# A nanobody against the ribonuclease P protein component

The starting design was a 115-residue nanobody that lay along a helix near the C-terminus of the ribonuclease P protein component from Candidatus Onthousia. All structures and effects described here were computed, not measured by experiment.

Target sequence: MNKKYIVKESRVFDEVIESGKKIKNYNFVIFYKEKKDSPTKYGITVPKKVGKAHIRNNLKRKVRAIIRNYNKNYEKNYNCIIIIRNSCLNLSYQELSSSLQYLLDKIK

Starting nanobody: QVQLVESGGALVQPGGSLRLSCAASGFTVSSYDMRWYRQAPGKEREWVAGMYVKVDVTSYEDSVKGRFTISRDDARNTVYLQMNSLKPEDTAVYYCNVRLSRDYWGQGTQVTVSS

The two are predicted to dock like this:
């Protein structure tokens, strides 16, 4: 995923989770908060309870690939924080993609 | 070669109905998420409806929920948008979309709702 689309700062991460809007399904929780500048940026996290580091990093890598191919122009710009839930452990890439894009398409 | 061809757009009066079709080739519609978008004059292209096949859900933008229905015919490899109770605000070019390695779009079909 191109670095310009990544939420890098932990302060921004915390702000969006604390004060942003929330949408979720069985596989993901997404917090999002409007910002002035383009482009929309994404941060991805996996709670430690989901698994060991290599498992969590593999999930993050798959989700990054889905977002890289996701090219939706929102009317607004957001910082989006995507939390990967335990139910993702045995999902195929296509199941992850379908489930995540269902939520991403609903963000307004 | 991936191709999407929309059809069924027309001029209709408010309260009317239309069914849009998206004939697909180069991939199987039952295997991939399919979407309808629309673009009104002077506006950005906006998501209208989606069919998310791996999680078996359909989803709709709030302003069309209850009026529009996305569906598919696997034998014809075609996706539909049934549009009921049409309003002037639904006037737009409607596009079909699939996301594979990249986004693929059809040429669009014009829907005009006017008295």
């Amino acid at each position: 995923m191109n670095k310009k689309y990544i939420v890098k700062e932990s302060r921004v991460f915390d702000e969006v989770i604390e004060s942003g809007k929330k949408i979720k399904n069985y596989n993901f929780v997404i917090f999002y908060k409007e910002k002035k500048d383009s482009p929309t940026k994404y941060g991805i996290t996996v709670p430690k309870k989901v698994g060991k580091a290599h498992i969590r990093n593999n999930l993050k890598r798959k989700v990054r690939a889905i977002i890289r191919n996701y090219n939706k122009n929102y009317e607004k710009n957001y910082n989006c924080i995507i939390i990967i839930r335990n139910s993702c452990l045995n999902l195929s890439y296509q199941e992850l993609s379908s489930s995540l894009q269902y939520l991403l398409d609903k963000i307004k | 070669q991936v191709q999407l061809v929309e059809s069924g757009g027309a001029l209709v009066q408010p309260g009317g109905s239309l069914r849009l079709s998206c004939a697909a080739s180069g991939f199987t519609v039952s295997s991939y998420d399919m979407r309808w978008y629309r673009q009104a004059p002077g506006k950005e292209r906006e998501w209208v409806a989606g069919m998310y096949v791996k999680v078996d859900v359909t989803s709709y933008e709030d302003s069309v929920k209850g009026r529009f229905t996305i569906s598919r015919d696997d034998a014809r490899n075609t996706v539909y948008l049934q549009m009921n109770s049409l309003k002037p605000e639904d006037t737009a070019v409607y596009y079909c979309n699939v996301r594979l390695s990249r986004d693929y779009w059809g040429q669009g079909t014009q829907v005009t709702v006017s008295s």

With each chain numbered sequentially, the binder's CDR2 followed the target helix from Q94 to K106. From CDR1, D33 and R35 reached target S98, Q101 and D105, while R99 of CDR3 touched the loop residue Y70. Framework E61 formed a salt bridge with target K108. Each variant was built on the current lead and compared with it.

## CDR2 and the flanking loops

K54T replaced a CDR2 lysine that rested against target Q94, E95 and S98 and hydrogen-bonded to S98 through its backbone. The predicted result was much worse binding. No reliable complex emerged, so the cause could not be traced to any contact.

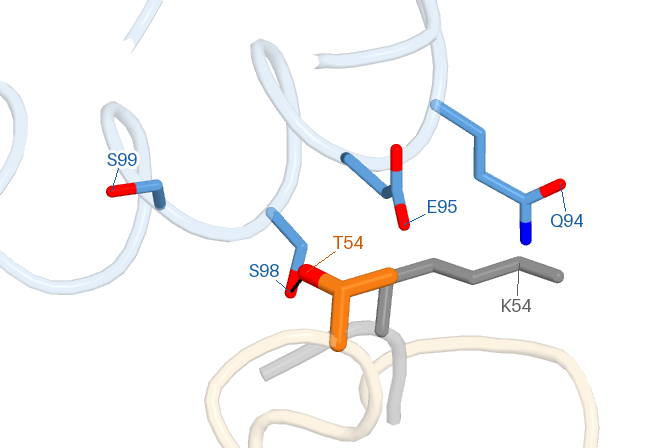
K54T beside target Q94, E95, S98 and S99, with the old side chain gray, the new one orange and target residues blue. Each close-up shows one of several predicted models, with close polar atoms joined by dashes; some don't hold up in repeat predictions, and the text doesn't count them.

V53T/R99K changed a valine that grazed target S98 and an arginine that lay against Y70 and hydrogen-bonded to Q101. The pair was expected to tighten binding, and it became the current lead. T53 remained peripheral, while K99 stayed against Y70 and exchanged the Q101 bond for one to the Y70 backbone. Lysine may suit that loop better, but neither mutation was tested alone.

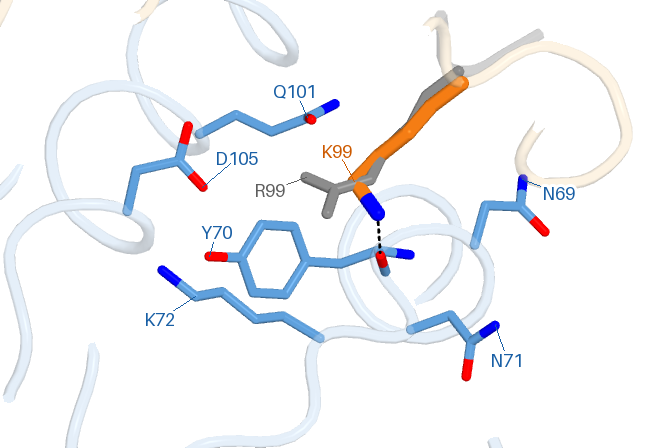
R99K with target Y70, Q101 and neighboring residues.

D33H/K54S altered the aspartate hydrogen-bonded to target S98 and the lysine lying over Q94 and E95. Predicted recognition was far poorer than in the current lead. Without a credible pose, the loss could not be assigned to either mutation.

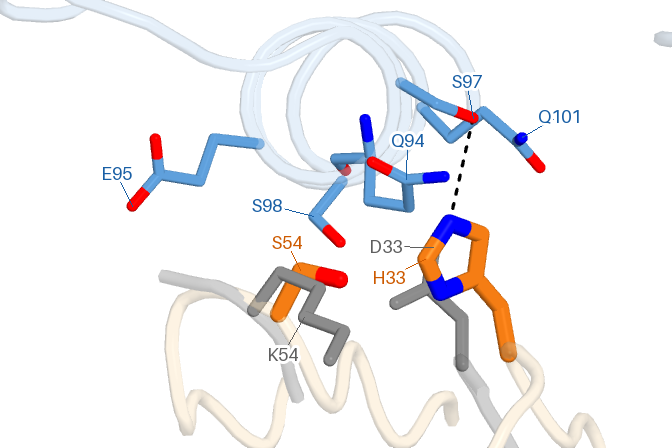
D33H and K54S near target Q94, E95, S97, S98 and Q101.

R35E reversed the charge of a CDR1 residue that formed a salt bridge with target D105 and a hydrogen bond with Q101. The computed interface was much worse, and no dependable pose was found. Glutamate probably turned attraction to D105 into repulsion.

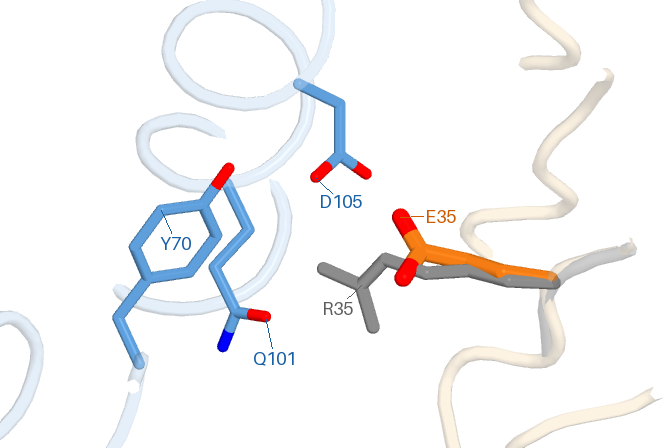
R35E laid onto the earlier pose, with target Y70, Q101 and D105.

## The surface around target Y102

S59N enlarged a CDR2 serine that touched target Y102 and hydrogen-bonded to K106. Essentially no change in binding was predicted, and the lead was kept. Asparagine bonded to the Y102 backbone and lay against Y102 and K106, while binder W47, Y60 and D62 gained contacts with K106. These additions brought no evident net benefit.

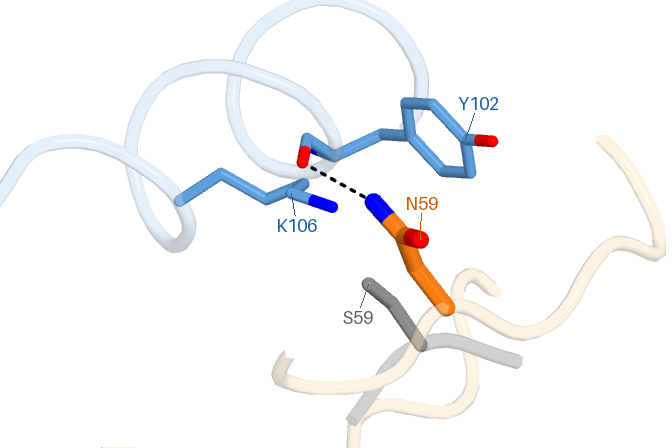
S59N beside target Y102 and K106.

V55I added one carbon to a CDR2 valine resting on target S98 and S99. Binding was expected to tighten, and the mutation was carried forward. Isoleucine kept both contacts and reached Y102, plausibly covering more of the helix with nonpolar surface. Elsewhere, binder E44 met target E75, and binder K99 bonded to the backbone of N71.

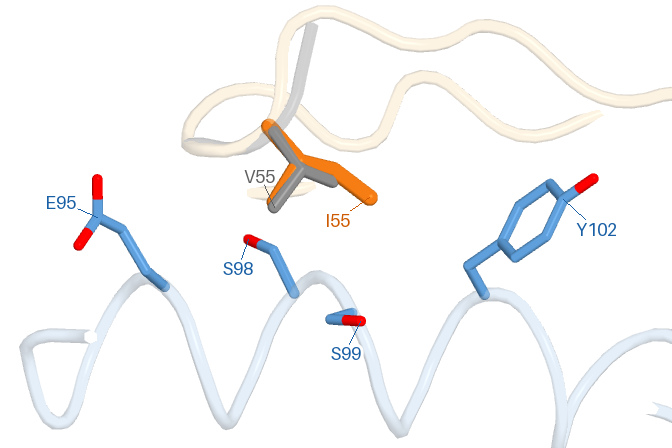
V55I with target E95, S98, S99 and Y102.

S59R put a long, positive side chain in place of the serine, which now touched only target Y102. Modelled recognition was far poorer than in the lead. The nanobody adopted a different pose, with R59 against target F13 and hydrogen-bonded to T45. Arginine's bulk and charge may have been unwelcome near K106 at the original site.

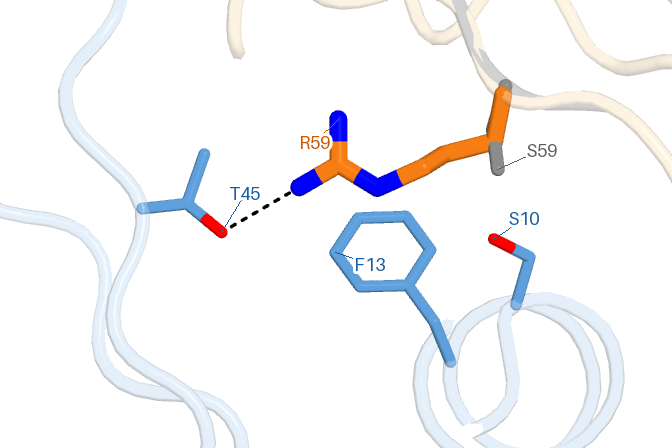
S59R near target S10, F13 and T45, with the old binder laid onto the new pose.

D33N/I55L neutralized the aspartate bonded to target S98 and rearranged the isoleucine spanning S98, S99 and Y102. The computed interface fell well below that of the lead. N33 retained its S98 bond, but L55 no longer reached Y102. The binder also lost the hydrogen bonds from the K54 backbone to S98 and from K99 to N71, suggesting a subtly altered fit.

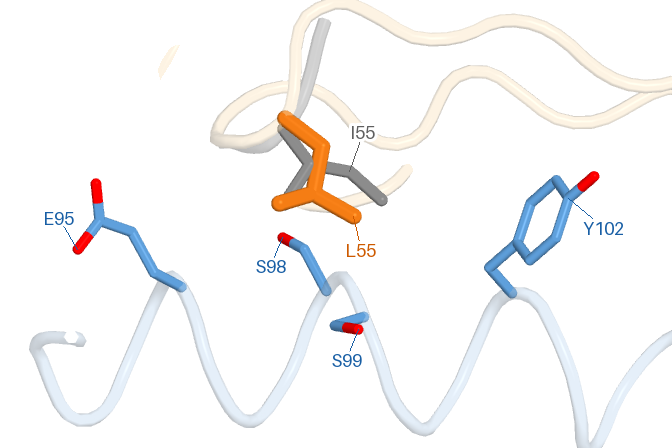
I55L with target E95, S98, S99 and Y102.

S59L offered target Y102 a hydrophobic neighbor in place of serine. The prediction was worse binding. Leucine touched Y102, D105 and K106, and binder Y32 and D62 gained contacts with Q94 and K108, respectively. However, binder R35 and W47 lost their packing against D105, as did E44 against E75. The bulkier residue apparently gained its contacts at the expense of more useful ones.

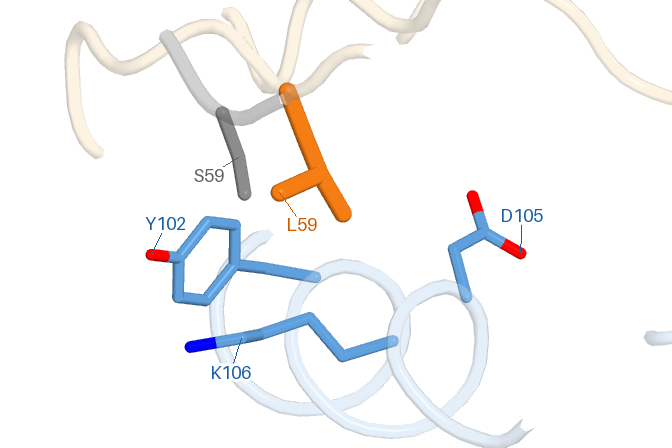
S59L beside target Y102, D105 and K106.

V57L lengthened another CDR2 residue lying on target Y102. It was expected to make little difference to binding and was not retained. Leucine touched the same tyrosine and nothing more, so the extra carbon seemed to find no useful surface.

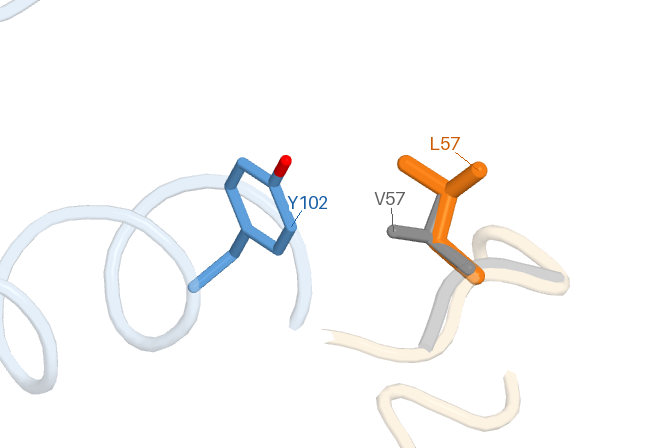
V57L against target Y102.

## The helix face from target Q94 to D105

D33N, this time alone, replaced the carboxylate bonded to target S98 with an amide. Predicted recognition was poorer than in the lead. The S98 contacts survived, although binder K99 lost its bond to N71. The negative charge may therefore matter, perhaps by strengthening the S98 bond or complementing a generally basic target. The larger loss with D33N/I55L suggested that leucine had carried a cost of its own.

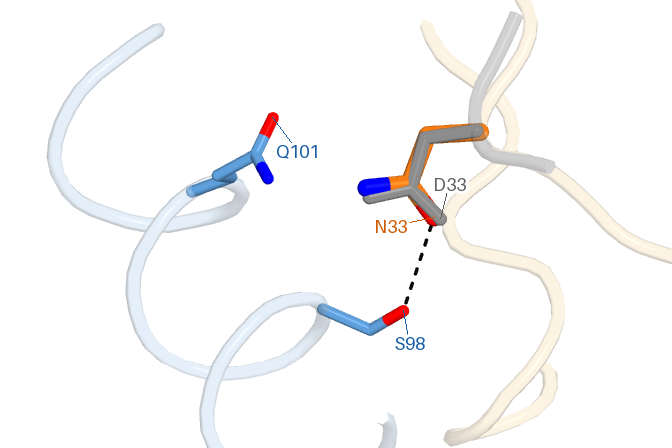
D33N with target S98 and Q101.

T53I/K54T changed the threonine at the fringe of target S98 and the lysine covering Q94 and E95. The computed interface was far worse than the lead's. I53 remained marginal, while T54 touched Q94 and E95 and hydrogen-bonded to S98 and the Q94 backbone. Binder K99 again lost N71. These contacts did not explain so large a drop, although it agreed with the result for K54T alone.

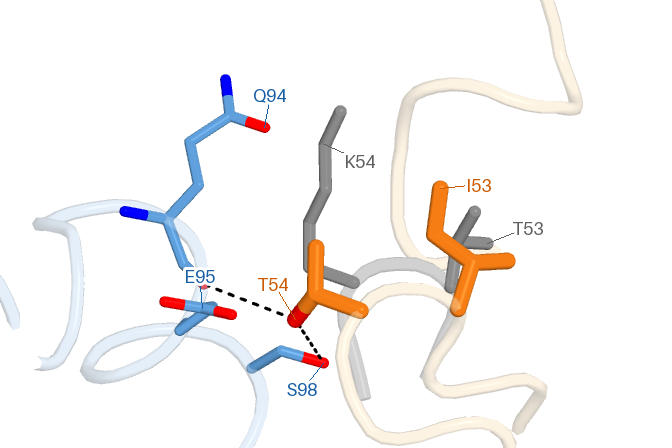
T53I and K54T near target Q94, E95 and S98.

Y52F removed the hydroxyl from a CDR2 tyrosine that lay across target Q101, Y102 and D105 and hydrogen-bonded to D105. Much worse binding was predicted, with no trustworthy pose. Because phenylalanine preserves the ring, the result pointed to the hydroxyl's bond with D105 as a key anchor.

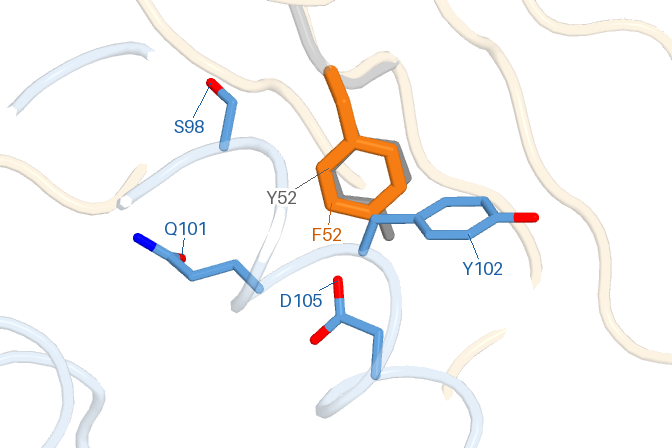
Y52F laid onto the earlier pose, with target S98, Q101, Y102 and D105.

D33Q substituted a longer, neutral residue for the aspartate at target S98. It was expected to weaken binding. Glutamine kept the S98 bond and also touched Q101, but like asparagine it lacked the charge, which seemed to matter more than added reach.

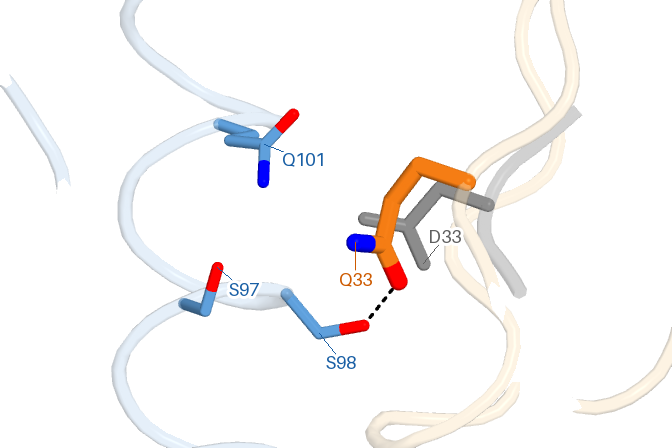
D33Q with target S97, S98 and Q101.

Y52R exchanged the tyrosine bonded to target D105 for a residue capable of a salt bridge. Predicted recognition was far poorer, and the complex could not be modelled with confidence. A flexible cation apparently could not stand in for a rigid ring with a well-placed hydroxyl.

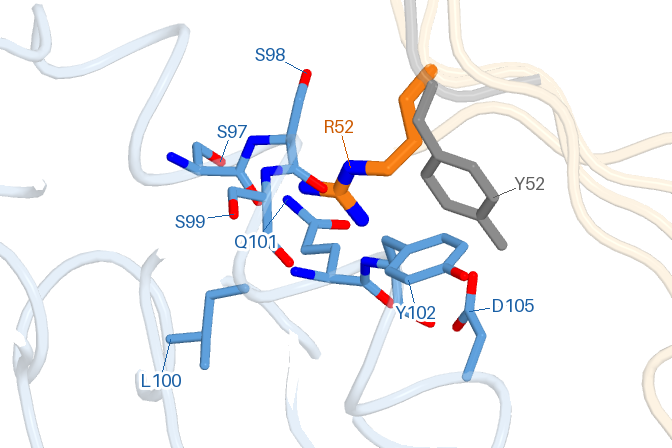
Y52R laid onto the earlier pose, with target S97 to Y102 and D105.

Y52L placed an aliphatic side chain where the ring had covered target Q101, Y102 and D105. The computed interface was much worse and yielded no reliable pose. Leucine supplies neither ring nor hydroxyl, so hydrophobicity alone appeared insufficient.

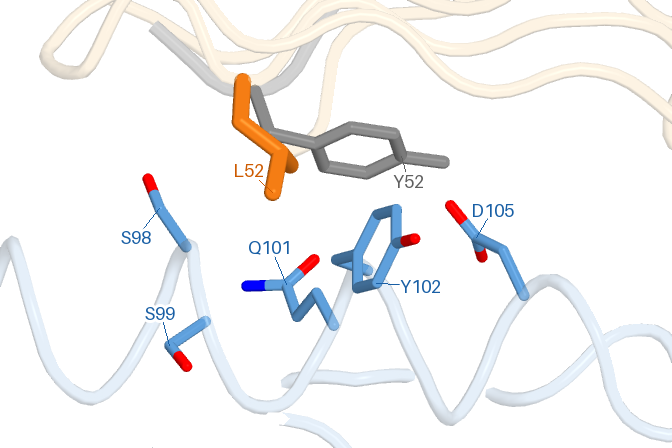
Y52L laid onto the earlier pose, with target S98, S99, Q101, Y102 and D105.

Y52R/S59T changed both that tyrosine and the serine beside target Y102. The prediction was far worse binding, again without a convincing complex. Y52R alone had done the same, so little could be learned about T59.

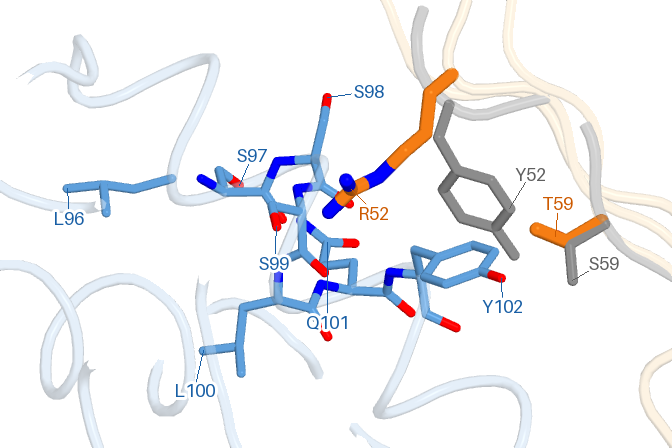
Y52R and S59T laid onto the earlier pose, with target L96 to Y102.

Y52R/T53N paired the same replacement of the D105-bonded tyrosine with a change at the edge of target S98. Binding was expected to weaken greatly, and no dependable pose appeared. Asparagine did not compensate for the missing tyrosine, and its own effect remained unknown.

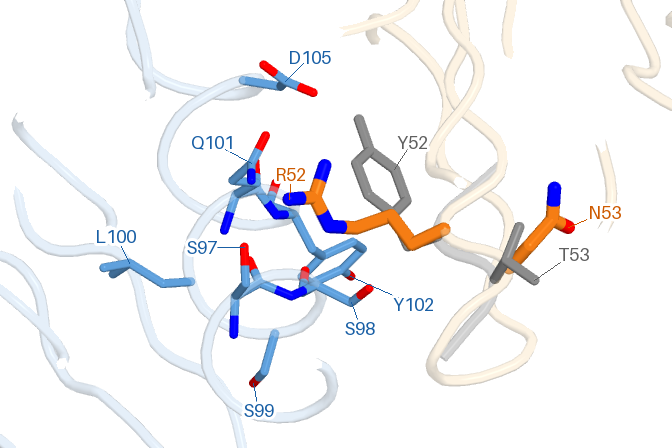
Y52R and T53N laid onto the earlier pose, with target S97 to Y102 and D105.

K54A trimmed the lysine over target Q94 and E95 to a methyl group. Predicted recognition improved, and this variant became the lead. Alanine kept both contacts and the backbone bond to S98, while binder I55 gained a contact with E95. The lysine's length and charge thus seemed dispensable. Since the threonine and serine variants had fared badly, the site may prefer a small side chain without a hydroxyl, although serine was never tested alone.

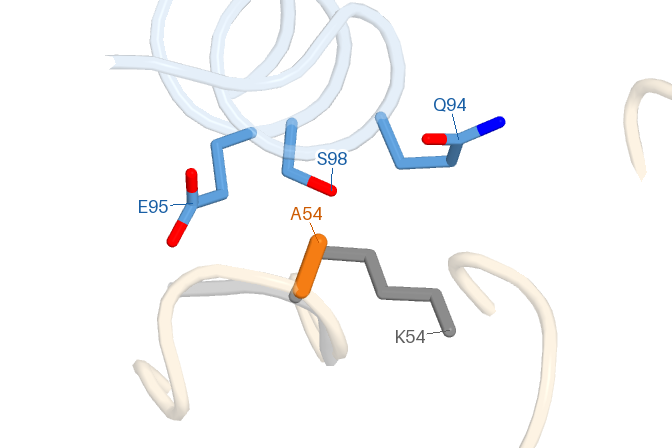
K54A with target Q94, E95 and S98.

## The resulting interface

The best design overall carried V53T/K54A/V55I/R99K. Its interface was modelled with confidence, and it was predicted to bind far better than the starting nanobody.

Final nanobody: QVQLVESGGALVQPGGSLRLSCAASGFTVSSYDMRWYRQAPGKEREWVAGMYTAIDVTSYEDSVKGRFTISRDDARNTVYLQMNSLKPEDTAVYYCNVKLSRDYWGQGTQVTVSS

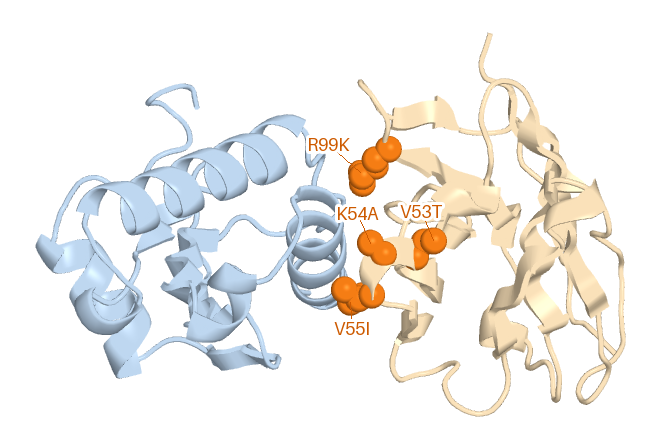
The final complex, with the target pale blue, the binder pale orange and the side chains that differ from the start as orange spheres.

The predictions favored a binder anchored on target D105 and Q101, with tyrosine at position 52 supplying both ring and hydroxyl, and arginine at 35 supplying the salt bridge. Target S98 was best served by aspartate at binder position 33 and a backbone bond from alanine at 54. Isoleucine was preferred at 55, where it finally covered target E95, S98 and S99. Beside target Y102, valine or leucine suited position 57, and a small polar residue, serine or asparagine, suited 59. Lysine at binder position 99, facing the target's Y70 and N71, was favored together with threonine at 53.

The same predictions argued against replacing the binder's Y52, reversing the charge at 35, neutralizing 33, placing threonine at 54, or putting arginine or leucine at 59. They rewarded a close fit that preserved these anchors, whereas extra contacts alone were a poor guide.